# Stepwise changes to a nanobody against a DUF5104 protein

The target was a DUF5104 domain-containing protein from *Flavobacterium*.

Target sequence: MKILKTLFILAFLTFLSCKKEDKSFETPEKVAAHTFEVLKNIDKKTNEEFLQEVMTYQELKDLANNPNAKLGEIVKSKFESVSQKAFTDTSIRDFNDIKETGKTYNIDWSSITFSEFKHLVIEFDNMKGLRVETYFKNKDGQIYFVKSQSFYDGKGYRIVKLAEIVPKR

Starting nanobody, numbered sequentially along the chain: EVQLVESGGGVVQPGRSLRLSCAASGFTSRGSTMSWVRQAPGKGLEWIGDIQYRDDTNYNPSLKSLVTISRDDSTNTLYLQMNSLRAEDTAIYYCAKDSMGFLFGESLWGKGTLVTVSS

This is the structural model for those sequences.
């Protein structure tokens, strides 16, 4: 009985560790690939599931307070100004706006295919960031892209904003 | 030409209020997050606050009770209202366009307007 409880606890801890997906990506290509998978599965996601695809309020605060990040005062002040409610509400609004735009353009999310990506690495006030445009083709042949922005968190680019579906012209 | 032009700076007495303007041209300012930043003599840049496309505002916590940011779409102009000015508010004040809302990488800056708070 004691051995079974110990094995169950160890398996549970190992299972929790294995379930934690690292969503900080080393390269712009990996950010774009992940973004495409989020879009392809967007109709299967609740607000709560989408909030796990982007930087959380706690992650933002942890980055702002990380002495190894050596963030400048402008970036730290901006992070400190953001309330949990405003940050979370903006992320949920962005998610729902993507879905509503998809309805407007008749995007069949489960059928989209990856097209290309474009990126820009930026650095401002010791914050390293990444802007990515992820291009995908709808079932009808029309190409769209989504805009994302990521912060470097010490091990990779963590998507902080995913918003705005734009048709390729 | 895409441009930001600040105005309204000058010499003011302590305790007074001042409103700065930032006229945007070449783009519609509501489409971007717009920020105010200042630099006091011998100091680094200090972010004051921003305004987003739905008029949500964020402020530097140390300045929040003293400043208000607003905009006028009909003139494409951003405003900074500053109250109860102190000598430490002496600075060059800049407006800036932020291309991705809350994220940083200010893509366009004005030339600044000098505010001197002095007896």
């Amino acid at each position: 009985m004691k051995i079974l409880k110990t094995l169950f606890i160890l398996a549970f801890l190992t299972f929790l560790s294995c379930k934690k997906e690292d969503k900080s990506f080393e390269t712009p290509e990996k950010v774009a690939a992940h973004t495409f998978e989020v879009l392809k599965n967007i109709d299967k996601k609740t607000n709560e599931e989408f909030l796990q695809e982007v930087m959380t309020y706690q992650e933002l605060k942890d980055l702002a307070n990380n002495p190894n990040a050596k963030l400048g005062e402008i970036v730290k002040s901006k992070f400190e100004s953001v309330s949990q409610k405003a940050f979370t509400d903006t992320s949920i609004r962005d998610f729902n706006d993507i879905k509503e735009t998809g309805k407007t353009y008749n995007i069949d999310w489960s059928s989209i295919t990856f097209s290309e990506f474009k990126h820009l690495v930026i650095e401002f006030d010791n914050m390293k960031g990444l802007r990515v445009e992820t291009y995908f083709k709808n079932k009808d042949g029309q190409i769209y892209f989504v805009k994302s922005q990521s912060f470097y968190d010490g091990k990779g680019y963590r998507i902080v904003k995913l918003a705005e579906i734009v048709p390729k012209r | 030409e895409v441009q930001l032009v600040e105005s309204g700076g000058g010499v003011v007495q302590p305790g007074r209020s001042l409103r700065l303007s930032c006229a945007a041209s070449g783009f519609t300012s509501r489409g971007s997050t717009m920020s105010w930043v200042r630099q006091a003599p011998g100091k680094g840049l200090e972010w004051i606050g921003d305004i987003q496309y739905r008029d949500d505002t964020n402020y530097n916590p140390s300045l929040k009770s003293l400043v208000t940011i607003s905009r006028d779409d009909s003139t494409n102009t951003l405003y900074l209202q500053m109250n109860s000015l102190r000598a430490e508010d002496t600075a060059i004040y800049y407006c800036a366009k932020d291309s991705m809302g809350f994220l940083f990488g200010e893509s366009l800056w004005g030339k600044g307007t000098l505010v001197t708070v002095s007896s």

All structures and binding outcomes here were predicted by computation, and none was measured.

## Round 1: aspartate in place of Ser35

Introducing aspartate in place of Ser35 in CDR1 left predicted affinity about unchanged. Serine had only grazed target Lys78, whereas aspartate formed a salt bridge with it, as did binder Asp50. Packing against target Glu80 and Val82 was lost, possibly offsetting the gain. The starting nanobody remained the template, the best design so far.

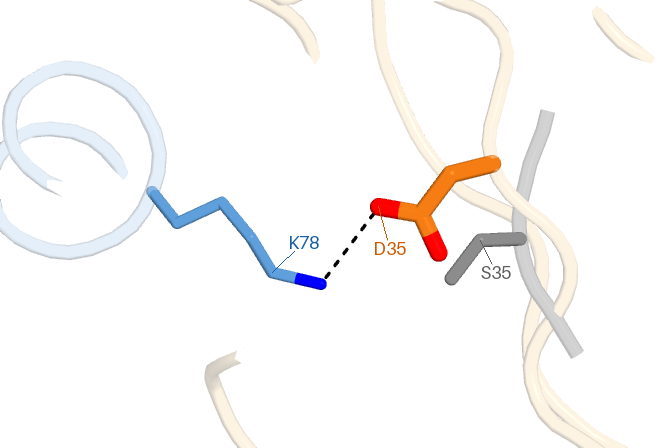
Aspartate in place of Ser35 with target Lys78, showing the old side chain in gray, the new in orange and the target in blue. Here and below, any dashes link polar atoms that lie close in one sampled model; a bond that most other predictions lack is treated as absent in the text.

## Round 2: isoleucine in place of Arg54, threonine in place of Leu103

Isoleucine in place of Arg54 in CDR2, with threonine in place of Leu103 in CDR3, was predicted to impair binding. Arg54 had rested against the like-charged target Arg93, and Leu103 against target Gln149, Phe151 and Val160. The variant could not be placed reliably, so its contacts offered no explanation. The template was kept.

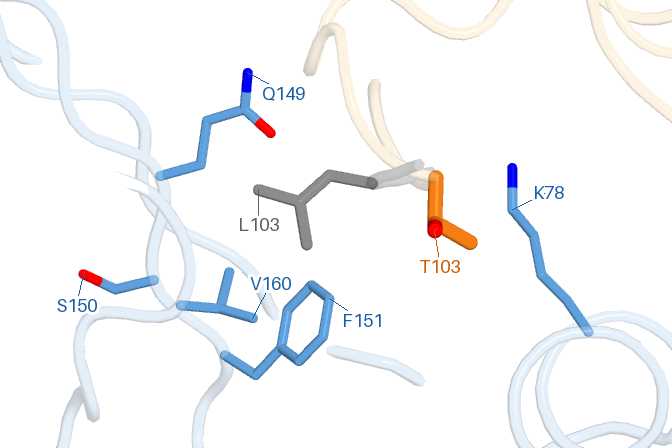
Threonine in place of Leu103, with target Gln149, Phe151 and Val160.

## Round 3: tyrosine in place of Arg54, phenylalanine in place of Met100

With tyrosine in place of Arg54 and phenylalanine in place of Met100, modelled affinity was neither gained nor lost. Tyr54 removed the like-charge pairing but found no stable partner. The binder shifted, and CDR3 position 100 left target Arg131 and Gln149 for a hydrophobic group including Phe79, Phe87 and Phe151. Binder Asp50 replaced Asp98 in pairing with target Lys78. These exchanges apparently balanced out, and neither change was kept.

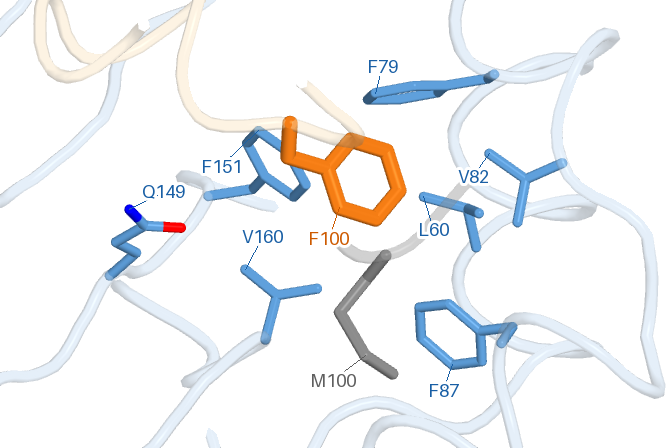
Phenylalanine in place of Met100, with target Phe79, Phe87 and Phe151 and the old binder overlaid on the new pose.

## Round 4: serine in place of Tyr59

Introducing serine in place of Tyr59 left computed affinity much the same. This CDR2 tyrosine had only brushed target Ser81, suggesting there was little to lose, although the variant's placement was uncertain. The template stayed.

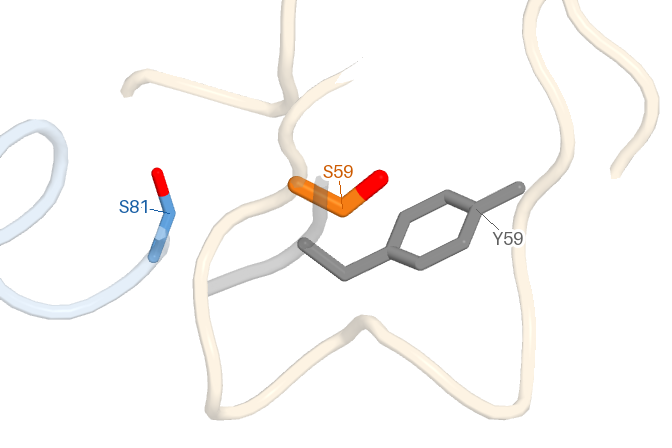
Serine in place of Tyr59, with target Ser81.

## Round 5: asparagine, tyrosine, phenylalanine and leucine in place of Tyr53, Arg54, Met100 and Glu106

Asparagine in place of Tyr53, tyrosine in place of Arg54, phenylalanine in place of Met100 and leucine in place of Glu106 were together predicted to improve binding. Phe100 kept methionine's partners, target Arg131 and Gln149, added Ile122, Gly129 and Leu130, and made a backbone hydrogen bond to Gln149. Leu106 gave up glutamate's salt bridge to target Lys78 but still lay against target Phe124, a suitable neighbor for a nonpolar side chain. Neither Asn53 nor Tyr54 made a lasting contact.

The changes at 54 and 100 had been neutral in round 3, so those at 53 or 106 presumably contributed, perhaps by letting the new ring settle on the target's strands. All four entered the template.

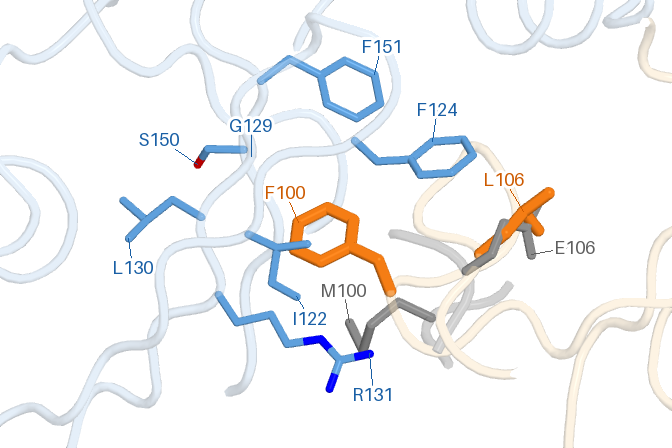
Phenylalanine in place of Met100 and leucine in place of Glu106, with target Ile122, Phe124 and Arg131 and the old binder overlaid on the new pose.

## Round 6: threonine in place of Ser99

Threonine in place of Ser99 brought neither gain nor loss in predicted affinity. Both residues made a backbone hydrogen bond to target Arg131, which an extra methyl group need not disturb. Nearby CDR3 contacts rearranged without evident benefit, and serine was retained.

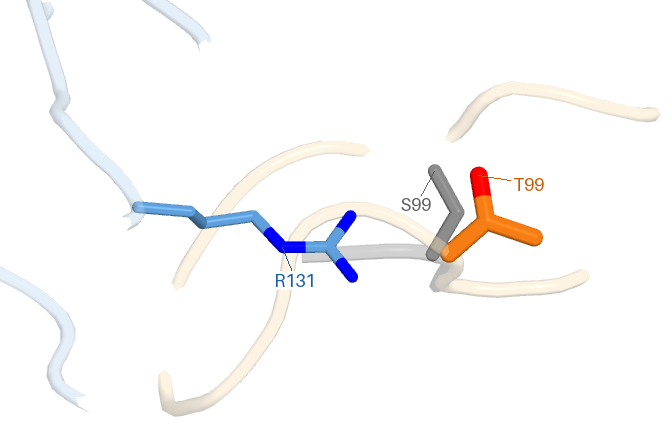
Threonine in place of Ser99, with target Arg131.

## Round 7: leucine in place of Ser35, serine in place of Asp50

Introducing leucine in place of Ser35 and serine in place of Asp50 greatly decreased predicted affinity. In the template, CDR2 Asp50 formed a salt bridge with target Lys78, with binder Ser35 close by. Removing the charge while adding nonpolar bulk may have left the lysine poorly accommodated, but no dependable pose emerged and the changes were not separated. Both were discarded.

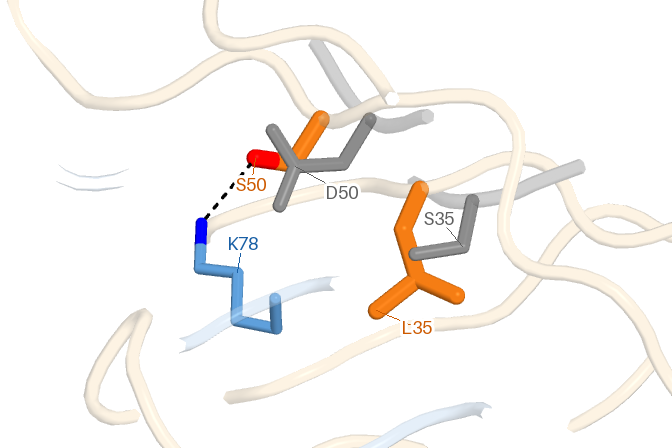
Serine in place of Asp50 and leucine in place of Ser35, with target Lys78.

## Round 8: asparagine, proline, methionine and asparagine in place of Tyr59, Phe100, Leu103 and Leu106

Asparagine in place of Tyr59, proline in place of Phe100, methionine in place of Leu103 and asparagine in place of Leu106 were predicted to impair binding severely. The three CDR3 residues had covered hydrophobic target residues including Phe79, Ile122, Phe124 and Phe151. Proline lacks both an aromatic ring and a backbone NH, but with four changes and an unsettled pose, no single cause could be assigned. The template stood.

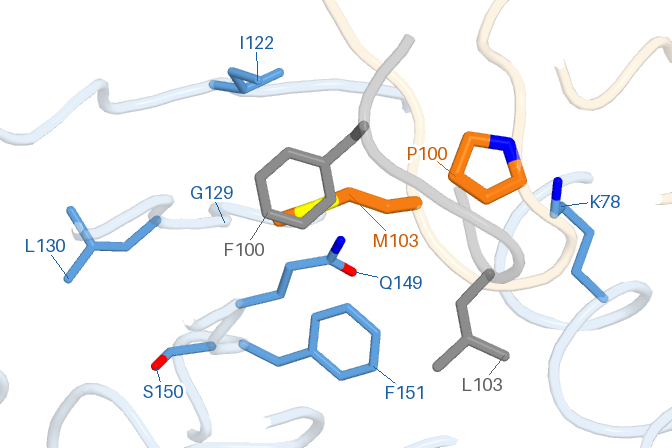
Methionine in place of Leu103 and proline in place of Phe100, overlaid on the earlier pose with target Lys78, Ile122, Gln149 and Phe151.

## Round 9: tyrosine in place of Asn58

As a result of tyrosine in place of Asn58, modelled affinity was gained. The CDR2 asparagine had scarcely reached target Ser81, whereas the larger ring lay on target Val82, in a loop. Binder Leu103 also met Val82, and binder Phe102 and Phe104 reached target Val160 and Ile122, respectively. This nonpolar packing seemingly outweighed a lost hydrogen bond to target Ser77 and reduced contact with target Phe151. Tyr58 joined the template.

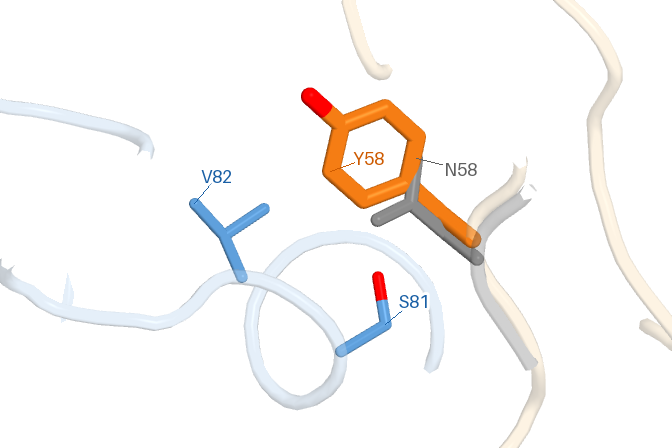
Tyrosine in place of Asn58, with target Ser81 and Val82.

## Round 10: alanine in place of Leu103

Introducing alanine in place of Leu103 increased computed affinity. Leucine had touched target Lys78, Phe79 and Val82, while alanine sat against Ile74 and Lys78 on the target's helix. Binder Phe102 took over the Phe79 contact, and binder Asp50 and Tyr58 closed against Lys78, although Asp98 lost its salt bridge. The smaller side chain may have given its neighbors room to fit. Ala103 was carried forward.

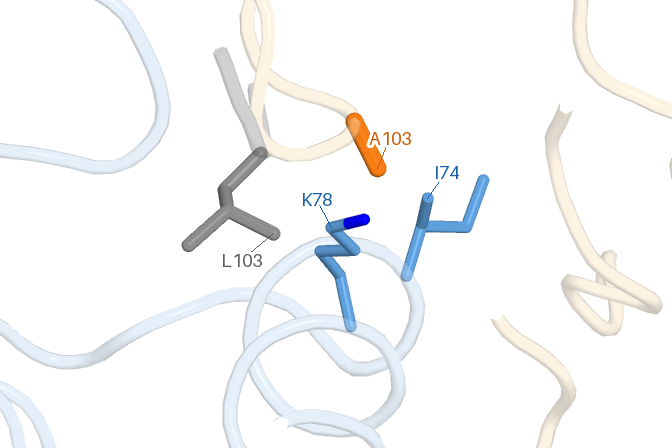
Alanine in place of Leu103, with target Ile74 and Lys78 and the old binder overlaid on the new pose.

## Round 11: tyrosine in place of Ser99

Tyrosine in place of Ser99 was predicted to impair binding. The backbone hydrogen bond to target Arg131 gave way to packing against target Arg131 and Lys147 and a hydrogen bond to Glu133. Elsewhere, contacts with target Ile74 and Lys78 were lost, suggesting that the ring, unlike the small threonine, was accommodated at the expense of the helix contacts. Serine stayed.

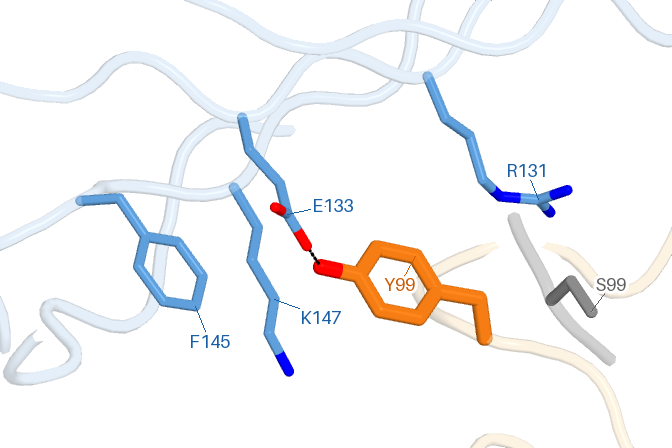
Tyrosine in place of Ser99, with target Arg131, Glu133 and Lys147 and the old binder overlaid on the new pose.

## Round 12: glycine in place of Phe102

As a result of glycine in place of Phe102, predicted affinity fell. The ring had spanned target Lys78, Phe79, Phe151 and Val160, and glycine held none of them. Lost hydrophobic burial, perhaps with a more flexible CDR3, likely outweighed new contacts elsewhere with target Phe124. The template kept Phe102.

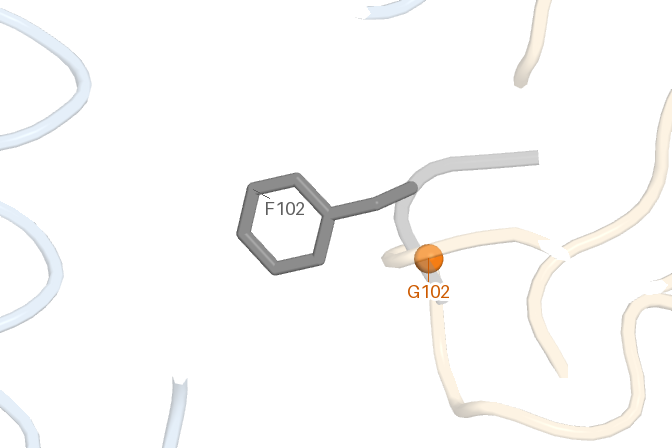
Glycine in place of Phe102, with the old binder overlaid on the new pose and no target residue near enough to draw.

## Round 13: tyrosine in place of Phe104

Introducing tyrosine in place of Phe104 sharply decreased modelled affinity. This CDR3 phenylalanine had nestled among target Ile122, Phe124, Met127 and Phe151. Tyrosine kept the last two and reached target Phe79, while packing around target Lys78 loosened. A hydroxyl is costly to bury without a hydrogen-bond partner, which may explain why one added oxygen mattered so much. The change was dropped.

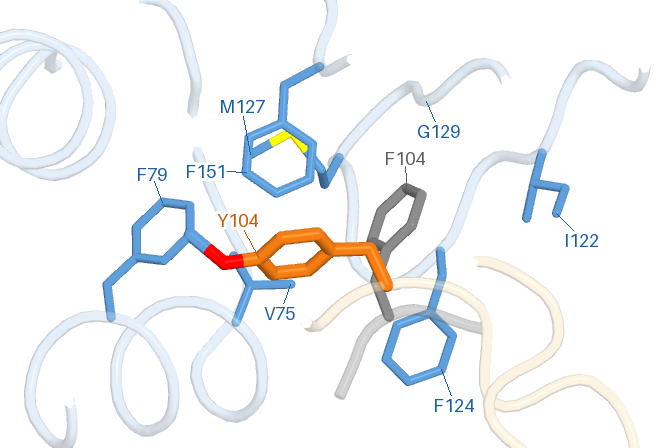
Tyrosine in place of Phe104, with target Phe79, Ile122, Phe124, Met127 and Phe151.

## Round 14: asparagine in place of Phe100

Asparagine in place of Phe100 was predicted to weaken binding greatly. The backbone hydrogen bond to target Gln149 survived, but of the ring's packing partners, target Ile122, Gly129, Leu130, Arg131, Gln149 and Phe151, only Ile122 remained. A small polar side chain apparently could not cover this surface, and the template was retained.

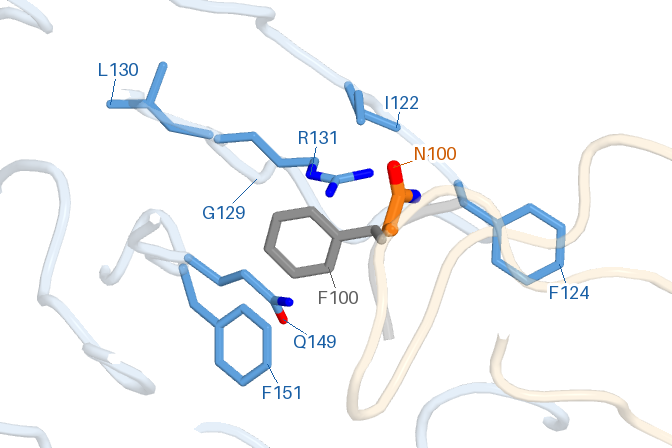
Asparagine in place of Phe100, with target Ile122, Arg131, Gln149 and Phe151.

## Round 15: tryptophan in place of Phe100

With tryptophan in place of Phe100, computed affinity declined. The larger ring kept target Ile122 and Arg131 and reached Leu120, but lost phenylalanine's other contacts, including the backbone hydrogen bond. The site thus seemed to select for shape as well as aromatic character. Phe100 remained.

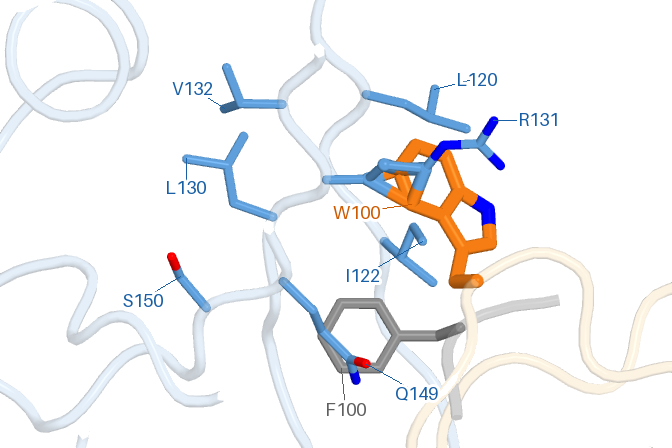
Tryptophan in place of Phe100, with target Leu120, Ile122 and Arg131.

## Round 16: leucine in place of Phe104, serine in place of Gly105

Introducing leucine in place of Phe104 and serine in place of Gly105 greatly decreased predicted affinity. Leucine only skimmed target Lys78 and Phe124. Serine met target Ile122, where glycine had merely brushed Phe124, and binder Asp98 regained its salt bridge to target Lys78. Loss of the phenylalanine's packing was a plausible cause, consistent with round 13, though it was not isolated here. Neither change was kept.

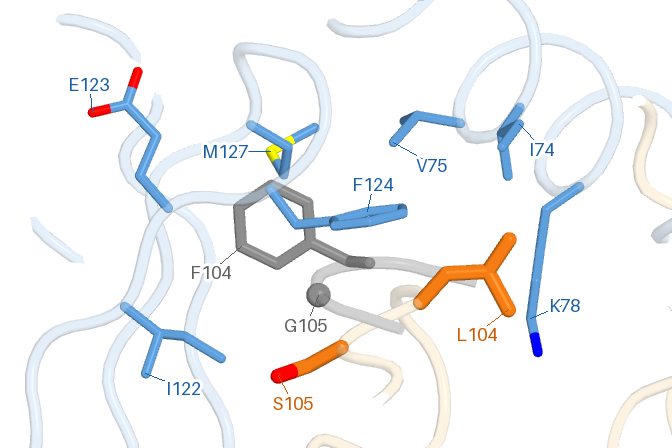
Leucine in place of Phe104 and serine in place of Gly105, with target Lys78, Ile122 and Phe124.

## Round 17: phenylalanine in place of Gly105, aspartate in place of Ser107

Phenylalanine in place of Gly105 and aspartate in place of Ser107 were predicted to improve binding. Both CDR3 positions had made little or no contact. The binder shifted, and Phe105 occupied the patch formed by target Ile122, Phe124, Met127 and Phe151, also touching Lys128, Gly129 and Gln149 and making a backbone hydrogen bond to Arg131. Binder Asp107 and Asp98 both formed salt bridges with that arginine, while some packing against target Lys78 was lost. Hydrophobic burial and charge pairing may both have helped, and the two changes were kept together.

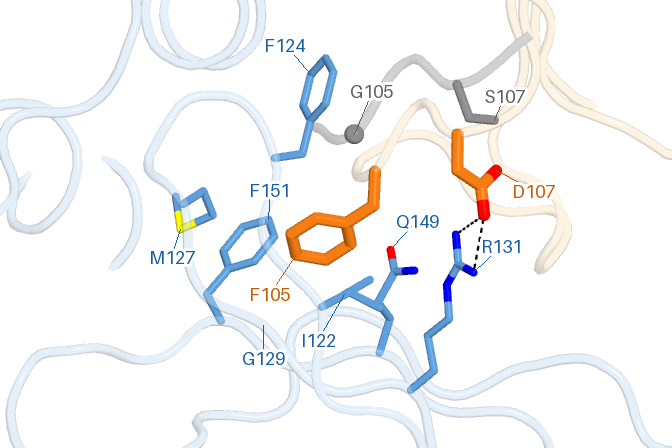
Phenylalanine in place of Gly105 and aspartate in place of Ser107, with target Ile122, Phe124, Met127, Arg131 and Phe151.

## What the predictions favored

The round 17 design was the best overall, with a confidently modelled interface and far better predicted binding than the start. It carried Asn53, Tyr54, Tyr58, Phe100, Ala103, Phe105, Leu106 and Asp107.

Final sequence: EVQLVESGGGVVQPGRSLRLSCAASGFTSRGSTMSWVRQAPGKGLEWIGDIQNYDDTYYNPSLKSLVTISRDDSTNTLYLQMNSLRAEDTAIYYCAKDSFGFAFFLDLWGKGTLVTVSS

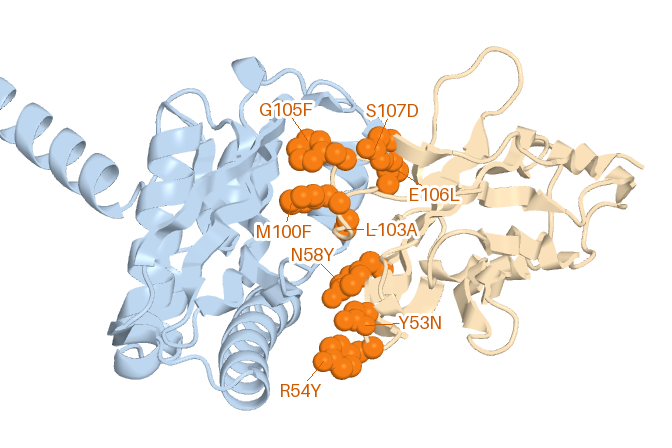
The final complex, with the target pale blue, the binder pale orange and side chains that differ from the start as orange spheres.

The predictions favored a phenylalanine-rich CDR3 spread across the target's strands. In the final pose, binder Phe105 covered the patch around target Ile122 and Phe124, with binder Leu106 and Trp109 also against Phe124. The other rings had moved: Phe104 lay on target Gln149, Phe151 and Val160, Phe100 on target Arg131, Glu133 and Lys147, and Phe102 on a surface including target Lys147 and Ala163.

They also favored acidic partners for the target's basic residues: binder Asp50 for Lys78, Asp56 for Arg93, and Asp98 and Asp107 for Arg131. Framework Leu45 and Trp47 held the helix bearing target Ile74, with a small side chain preferred at binder position 103. Binder Tyr58 covered target Val82, and Tyr54 finally lay against target Arg93 and hydrogen-bonded to Asp97.

On the templates tested, the changes to avoid were replacing the phenylalanines at 100, 102 or 104, even with another aromatic at 100 or 104, putting bulky tyrosine at 99, and removing Asp50 while placing leucine at 35. An added salt bridge or hydrogen bond did not by itself ensure better predicted binding when packing was lost elsewhere.